The target is an IgE-binding protein from the fungus Trichophyton, possibly just one domain of it.

Target sequence: MRVMKKNPSREEYLQAYQSRFWVGGEPSTSCPDKSCSEIKETVLNGGKMDSLSVGVDGGQLIYLDADGALRYTSPSDPGMPPGSYMANLNYAYDWVFVPNQPGTWWWACPNPGLRKDYYQIFAPFSNITVPGIEDLSKSCYRADVAGFEYTGPLPATYVYN

Starting binder, a helical miniprotein of 80 residues: MKYLDVQKKTARELKKLLPLEEQEKIGRQFVYVRQQVEDPEQNEKAFKLFEEIFRIVKENNLSPEEIVELMEELIEKYFQ

A model of the two together, with the target as the first chain:
């Protein structure tokens, strides 16, 4: 998955890190034994694109929480917060992914309380509140997300943390 | 809005015809077009672009390289 910015033109990986999705950096993964992959990518399962490519029991589901943050479940936190819903992120197994509603793009917003120097991915809900941000248009940027086929081993890793 | 439906239809068709390397090139071009659409006039240009590439690809037996070149030419035509 790739995150693309218009001005200036920039492309980064979409990365799973501590139950949220971020622009760039490395994903947070764990490998409890030596059979795990040391992956530097965040890989989604094909089809609906509503889960991560993982070996952990129960899998990891991708959802939008009530404030629009794109998140994923973990073994230690398998439930979704109230007001969350699973989004169908793939409209036809195409290269461009959208939140299904609202809008056709994503906010990339700083969230230094959770991860310094990285932008977090949010759906463009009309009433989203990003911690520490008073004006989304000043502090955030529009991100377009594209997915291309992953050709490495499956599952991609044991768990995203 | 209308252009997104044609974009999806076009992407499905091109995915059948293209190896992965060319799919990545086309996917980036699709993102570029989406980034240009900021008003109704640009929406109409995007709609016409996707309609045209879909039609030409359906009516012809283009190579993957020819499809990538066609998309680049159409981007220049509509968003020059």
């Amino acid at each position: 998955m790739r995150v693309m910015k218009k001005n200036p033109s920039r492309e980064e990986y979409l990365q799973a890190y501590q139950s949220r999705f971020w622009v760039g950096g490395e994903p947070s993964t764990s490998c409890p034994d030596k059979s795990c992959s040391e992956i530097k990518e965040t890989v989604l399962n094909g089809g609906k694109m509503d889960s991560l490519s993982v070996g952990v029991d129960g899998g990891q589901l991708i959802y939008l929480d009530a404030d629009g943050a794109l998140r994923y479940t973990s073994p230690s936190d398998p439930g979704m917060p109230p007001g969350s819903y699973m989004a169908n992120l793939n409209y036809a197994y195409d290269w461009v992914f959208v939140p299904n509603q609202p809008g056709t793009w994503w906010w990339a917003c700083p969230n230094p309380g959770l991860r310094k120097d990285y932008y977090q991915i949010f759906a463009p809900f009309s009433n989203i509140t990003v911690p520490g941000i008073e004006d989304l248009s000043k502090s955030c940027y529009r991100a377009d997300v594209a997915g291309f086929e992953y050709t490495g081993p499956l599952p991609a890793t044991y768990v995203y943390n | 809005m209308k252009y997104l439906d044609v974009q999806k239809k076009t992407a499905r068709e091109l995915k059948k015809l293209l190896p992965l390397e060319e799919q990545e090139k086309i996917g980036r071009q699709f993102v570029y077009v989406r980034q240009q659409v900021e008003d109704p006039e640009q929406n109409e240009k995007a709609f016409k672009l996707f309609e045209e590439i879909f039609r030409i690809v359906k009516e012809n037996n283009l190579s993957p390289e020819e499809i990538v070149e066609l998309m680049e030419e159409l981007i220049e035509k509509y968003f020059q």

The site consists of strands and loops, with the target's Trp95 and Asp94 in one region and its Arg2, Lys6, Glu11 and Asp144 in another. All structures and effects on binding here are a model's predictions, presumably reasonable but not measured. Every mutation is in the binder and is made on the best design so far.

Problem: What happens on changing arginine 12 to lysine in the first helix?

Solution: The swap is predicted to be harmless but no help. Arg12 only grazes the target's Asp94 and lysine finds no lasting partner, so little seems to be at stake. The starting design stays.

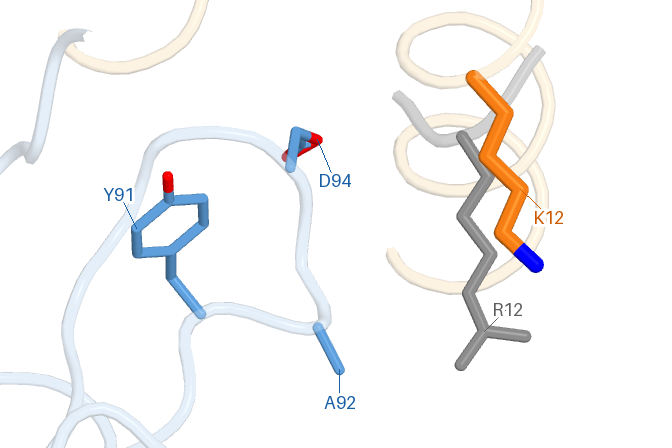
Arginine 12 to lysine near the target's Tyr91, Ala92 and Asp94, with the old side chain gray, the new one orange and target residues blue. In every panel, a dashed line is a polar contact in that particular model; the description keeps to bonds found in a majority of the models.

Problem: How does lysine 8 to aspartate with arginine 34 to methionine fare?

Solution: It ranks worse and is dropped. The model cannot place this variant reliably, so any explanation rests on the old contacts. Arg34, in the second helix, lies against the target's Val96 and hydrogen-bonds to its Thr104 backbone, a bond methionine cannot donate. Asp8 might also repel the target's Asp94.

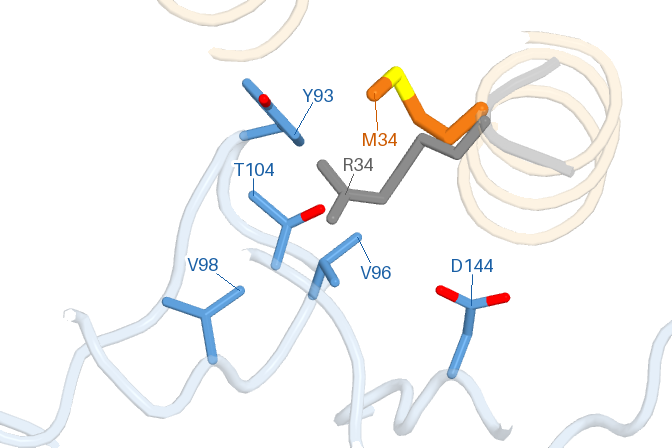
Arginine 34 to methionine, with the target's Val96, Thr104 and Asp144.

Problem: What about arginine 12 to methionine, lysine 15 to leucine and valine 37 to glutamate?

Solution: The trio underperforms badly in silico and is discarded. Its position on the target is uncertain. Only Lys15 has a firm contact to lose, against the target's Trp95, and leucine may lack its reach. Losing positive charge near the target's Asp94 could also matter.

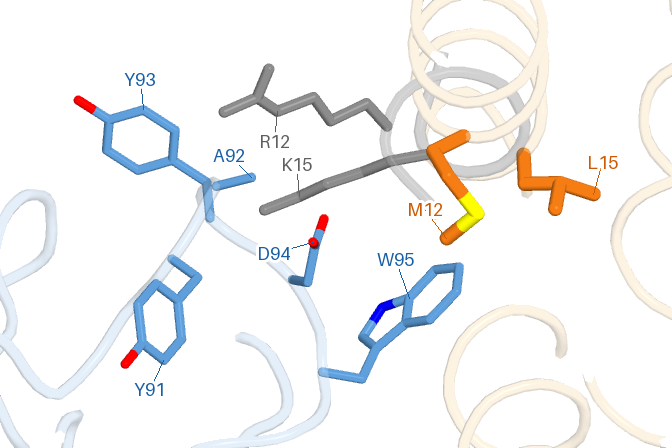
Arginine 12 to methionine and lysine 15 to leucine, overlaid on the earlier pose by the target's Tyr93, Asp94 and Trp95.

Problem: What follows from glutamate 24 to leucine and glutamate 38 to phenylalanine?

Solution: They are predicted to weaken binding, and neither is kept. Glu24 forms a salt bridge with the target's Arg2, and Glu38, in a loop, forms one with its Lys6. Hydrophobic side chains can replace neither, which may be why no clear binding mode emerges.

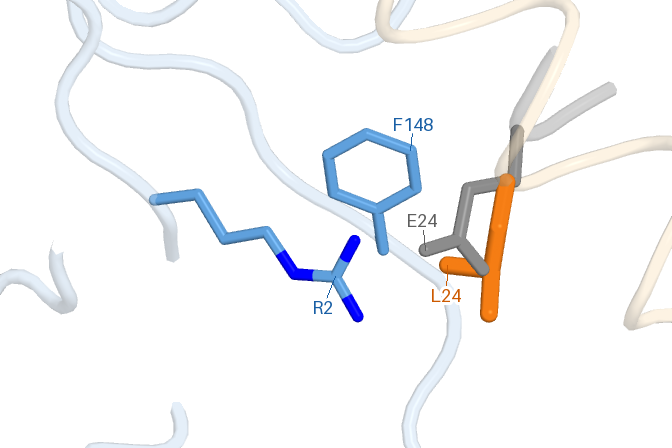
Glutamate 24 to leucine beside the target's Arg2 and Phe148.

Problem: Suppose we change glutamine 23 to leucine, arginine 34 to glutamine and glutamine 35 to tyrosine?

Solution: This variant ranks far worse and is set aside. With no dependable pose, we can only note what is at risk: hydrogen bonds from Gln23 to the target's Trp95 and from Arg34 to its Thr104 backbone, and the fit of Gln35 against its Lys6.

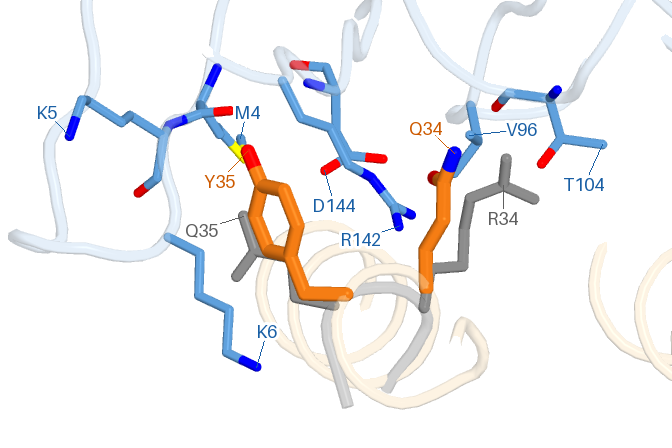
Arginine 34 to glutamine and glutamine 35 to tyrosine, laid onto the earlier pose near the target's Lys6, Thr104 and Asp144.

Problem: What does arginine 28 to tyrosine do alone?

Solution: It is predicted to be harmful, so arginine stays. Arg28 sits near the target's like-charged Arg2 but forms a salt bridge with its Glu11. Tyrosine removes both effects and leaves the docking uncertain, suggesting that the attraction outweighs the repulsion.

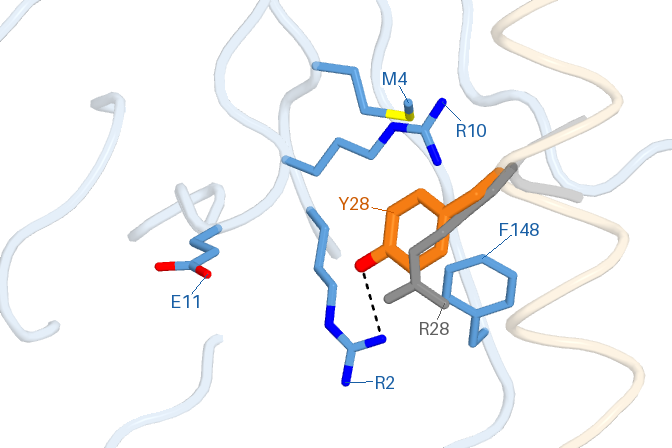
Arginine 28 to tyrosine among the target's Arg2, Glu11 and Phe148.

Problem: How about leucine 4 to tryptophan, isoleucine 26 to tyrosine and glutamine 35 to glutamate?

Solution: A large drop in rank rules the set out. Leu4 rests on the target's Thr104 and Ile26 on its Trp95, where bigger rings may not fit. Glu35 could attract the target's Lys6 but repel its Asp144. The modelled arrangement is too doubtful to say which matters.

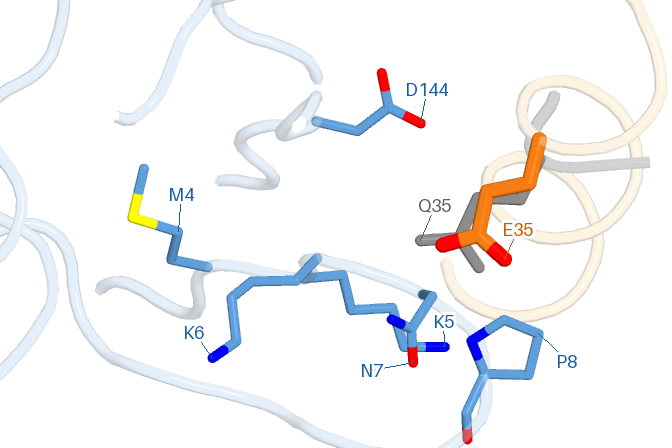
Glutamine 35 to glutamate near the target's Lys6 and Asp144.

Problem: What comes of alanine 11 to glycine, glutamate 24 to glutamine and arginine 34 to methionine?

Solution: Together they are predicted to be very harmful and are rejected. The pose is again unresolved. Glycine removes the methyl group that meets the target's Asp94 and Trp95, and may loosen the helix. Gln24 lacks the charge for the target's Arg2, and Met34 cannot bond to its Thr104 backbone.

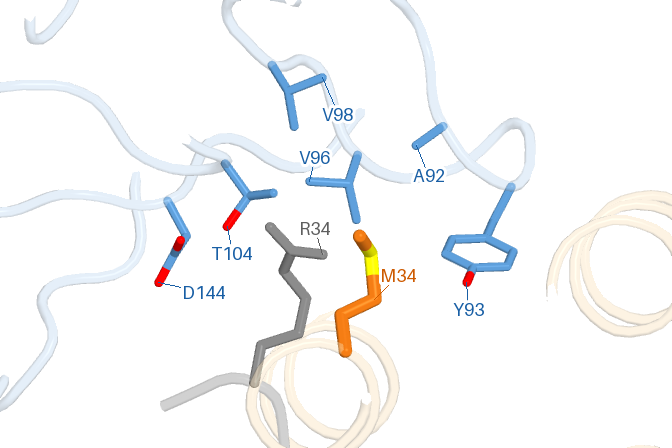
Arginine 34 to methionine, shown with the target's Val96, Val98 and Thr104.

Problem: Where does arginine 28 to asparagine with phenylalanine 30 to methionine rank?

Solution: It ranks much worse and goes no further. Short, neutral asparagine cannot form the salt bridge to the target's Glu11, and methionine removes an aromatic ring from its Trp95. Either loss could explain why the model finds no convincing fit.

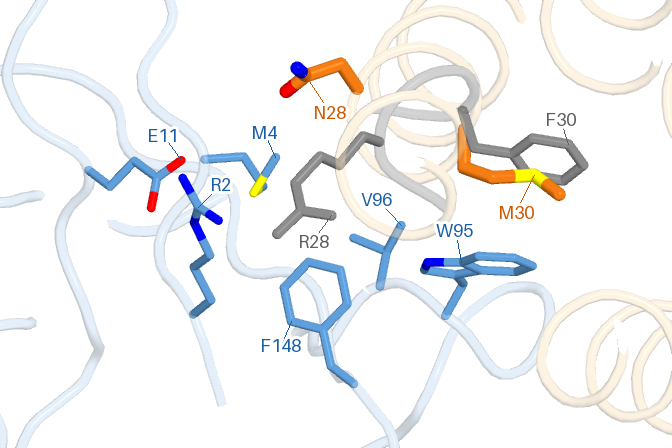
Arginine 28 to asparagine and phenylalanine 30 to methionine, with the target's Glu11 and Trp95.

Problem: And alanine 11 to serine, arginine 28 to lysine and arginine 34 to aspartate?

Solution: This variant strongly underperforms in silico and is not kept. Its placement is unreliable, but Asp34 would bring negative charge near the target's Asp144, and Ser11 a polar group against its Trp95. Lys28 keeps the positive charge, though its own effect cannot be separated.

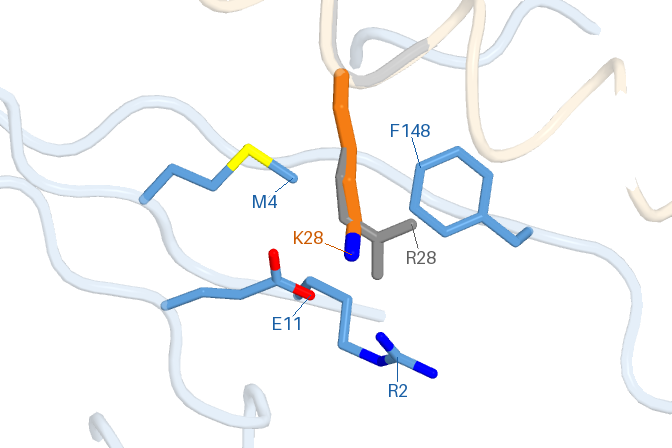
Arginine 28 to lysine, superimposed on the earlier pose near the target's Arg2 and Glu11.

Problem: What happens with glutamine 7 to lysine and lysine 15 to arginine?

Solution: The pair is predicted to strengthen binding greatly and becomes the best design so far. Gln7 merely brushes the target's Val96, whereas Lys7 forms a salt bridge with its Asp94. Arg15 keeps the contact with Trp95, leans on Tyr93, and hydrogen-bonds to Tyr91 and the Tyr93 backbone, all on the target. Its broad guanidinium group suits both aromatic rings and hydrogen-bond acceptors. The binder's Arg34 also gains a salt bridge to the target's Asp144. The two mutations share the credit.

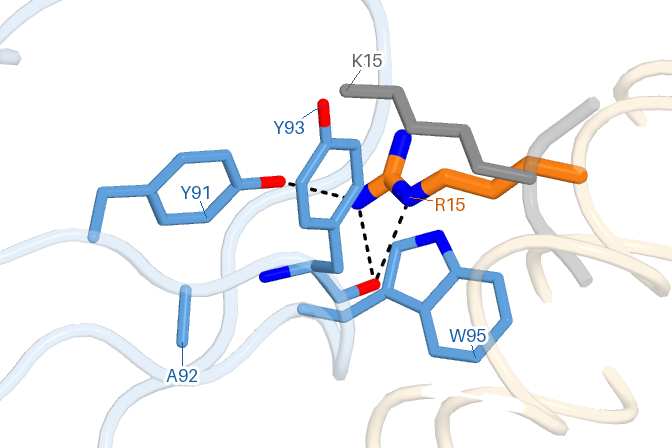
Lysine 15 to arginine beside the target's Tyr91, Tyr93 and Trp95.

Problem: How do arginine 28 to tryptophan and glutamine 35 to tyrosine compare?

Solution: They rank far worse and are discarded. Trp28 forfeits the salt bridge to the target's Glu11, while Tyr35 replaces a glutamine that now hydrogen-bonds to its Asp144. Bulky rings probably suit these polar spots poorly, though no trustworthy pose confirms it.

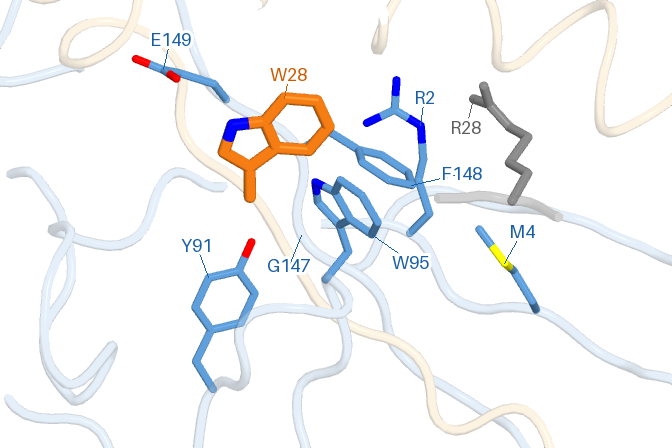
Arginine 28 to tryptophan, laid onto the earlier pose with the target's Arg2, Met4 and Phe148.

Problem: What is the effect of lysine 8 to glutamine?

Solution: It is predicted to be helpful and is carried forward. Lys8 simply rests on the target's Tyr93. Gln8 hydrogen-bonds to the Tyr93 backbone and to Asp94, while the binder's Arg12 settles against Tyr93. An amide, able to donate and accept hydrogen bonds, apparently fits this loop better.

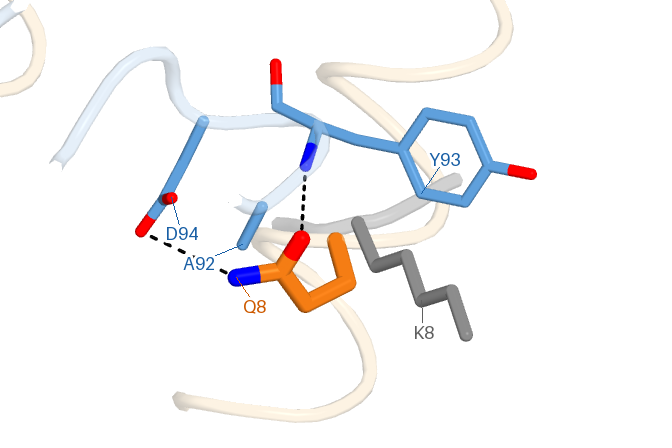
Lysine 8 to glutamine by the target's Ala92, Tyr93 and Asp94.

Problem: What about lysine 7 to arginine, arginine 12 to lysine and phenylalanine 54 to methionine?

Solution: This variant outperforms the best design so far in silico and replaces it. Arg7 keeps the salt bridge to the target's Asp94, Lys12 stays on its Tyr93, and position 54, in the third helix, has no stable target contact before or after. The contacts do not explain the gain.

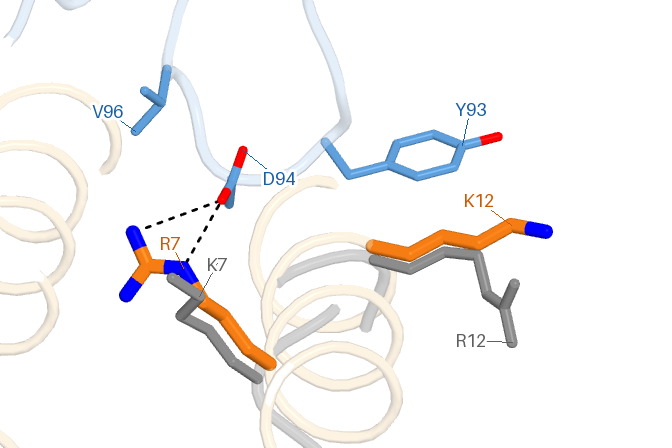
Lysine 7 to arginine and arginine 12 to lysine, with the target's Tyr93 and Asp94.

Problem: What does glutamine 8 to alanine do?

Solution: Binding is predicted to weaken sharply, so glutamine stays. Gln8 hydrogen-bonds to the target's Asp94 and the backbone of Tyr93 and Asp94, while alanine holds no lasting contact. As this is the only mutation, those bonds probably matter a great deal.

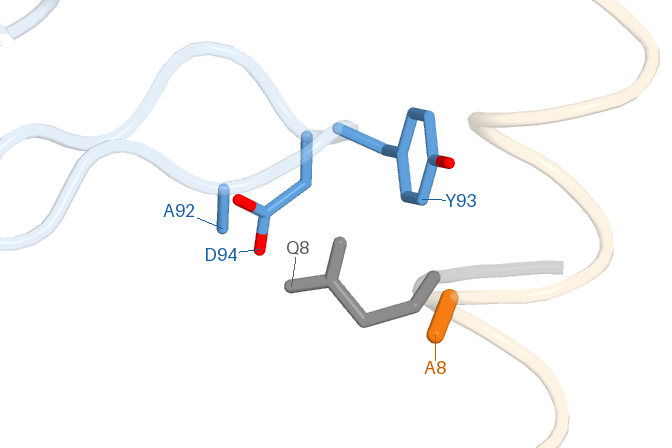
Glutamine 8 to alanine near the target's Tyr93 and Asp94.

The best design overall carries the new residues Arg7, Gln8, Lys12, Arg15 and Met54. It ranks far better than the start, and its interface is predicted with confidence.

Final sequence: MKYLDVRQKTAKELRKLLPLEEQEKIGRQFVYVRQQVEDPEQNEKAFKLFEEIMRIVKENNLSPEEIVELMEELIEKYFQ

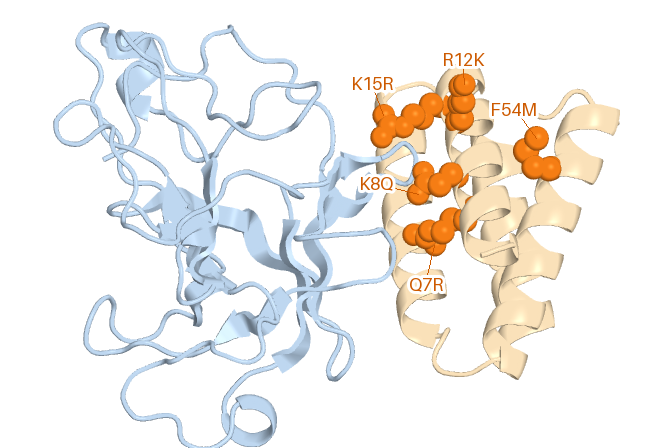
The final complex, with the target pale blue, the binder pale orange and side chains that differ from the start as orange spheres.

What does this target want? The predictions favor long, polar side chains on the binder's first helix, facing the target from Tyr91 to Trp95: a positive charge at 7 for Asp94, glutamine at 8 for the loop backbone, and arginine at 15 for the aromatic residues. Position 12 accepts lysine or arginine. The binder's Ala11, Gln23, Ile26 and Phe30 surround the target's Trp95.

Further along, the predictions favor matched charges: the binder's Glu24 for the target's Arg2, Arg28 for Glu11, Arg34 for Asp144 and Glu38 for Lys6, with Gln35 hydrogen-bonding alongside. They disfavor shortening Gln8 to alanine, replacing salt-bridging residues with hydrophobic or aromatic ones, and adding acids near the target's Asp94 or Asp144. Only the evidence at positions 8, 12 and 28 includes single mutations, so the rest is more tentative.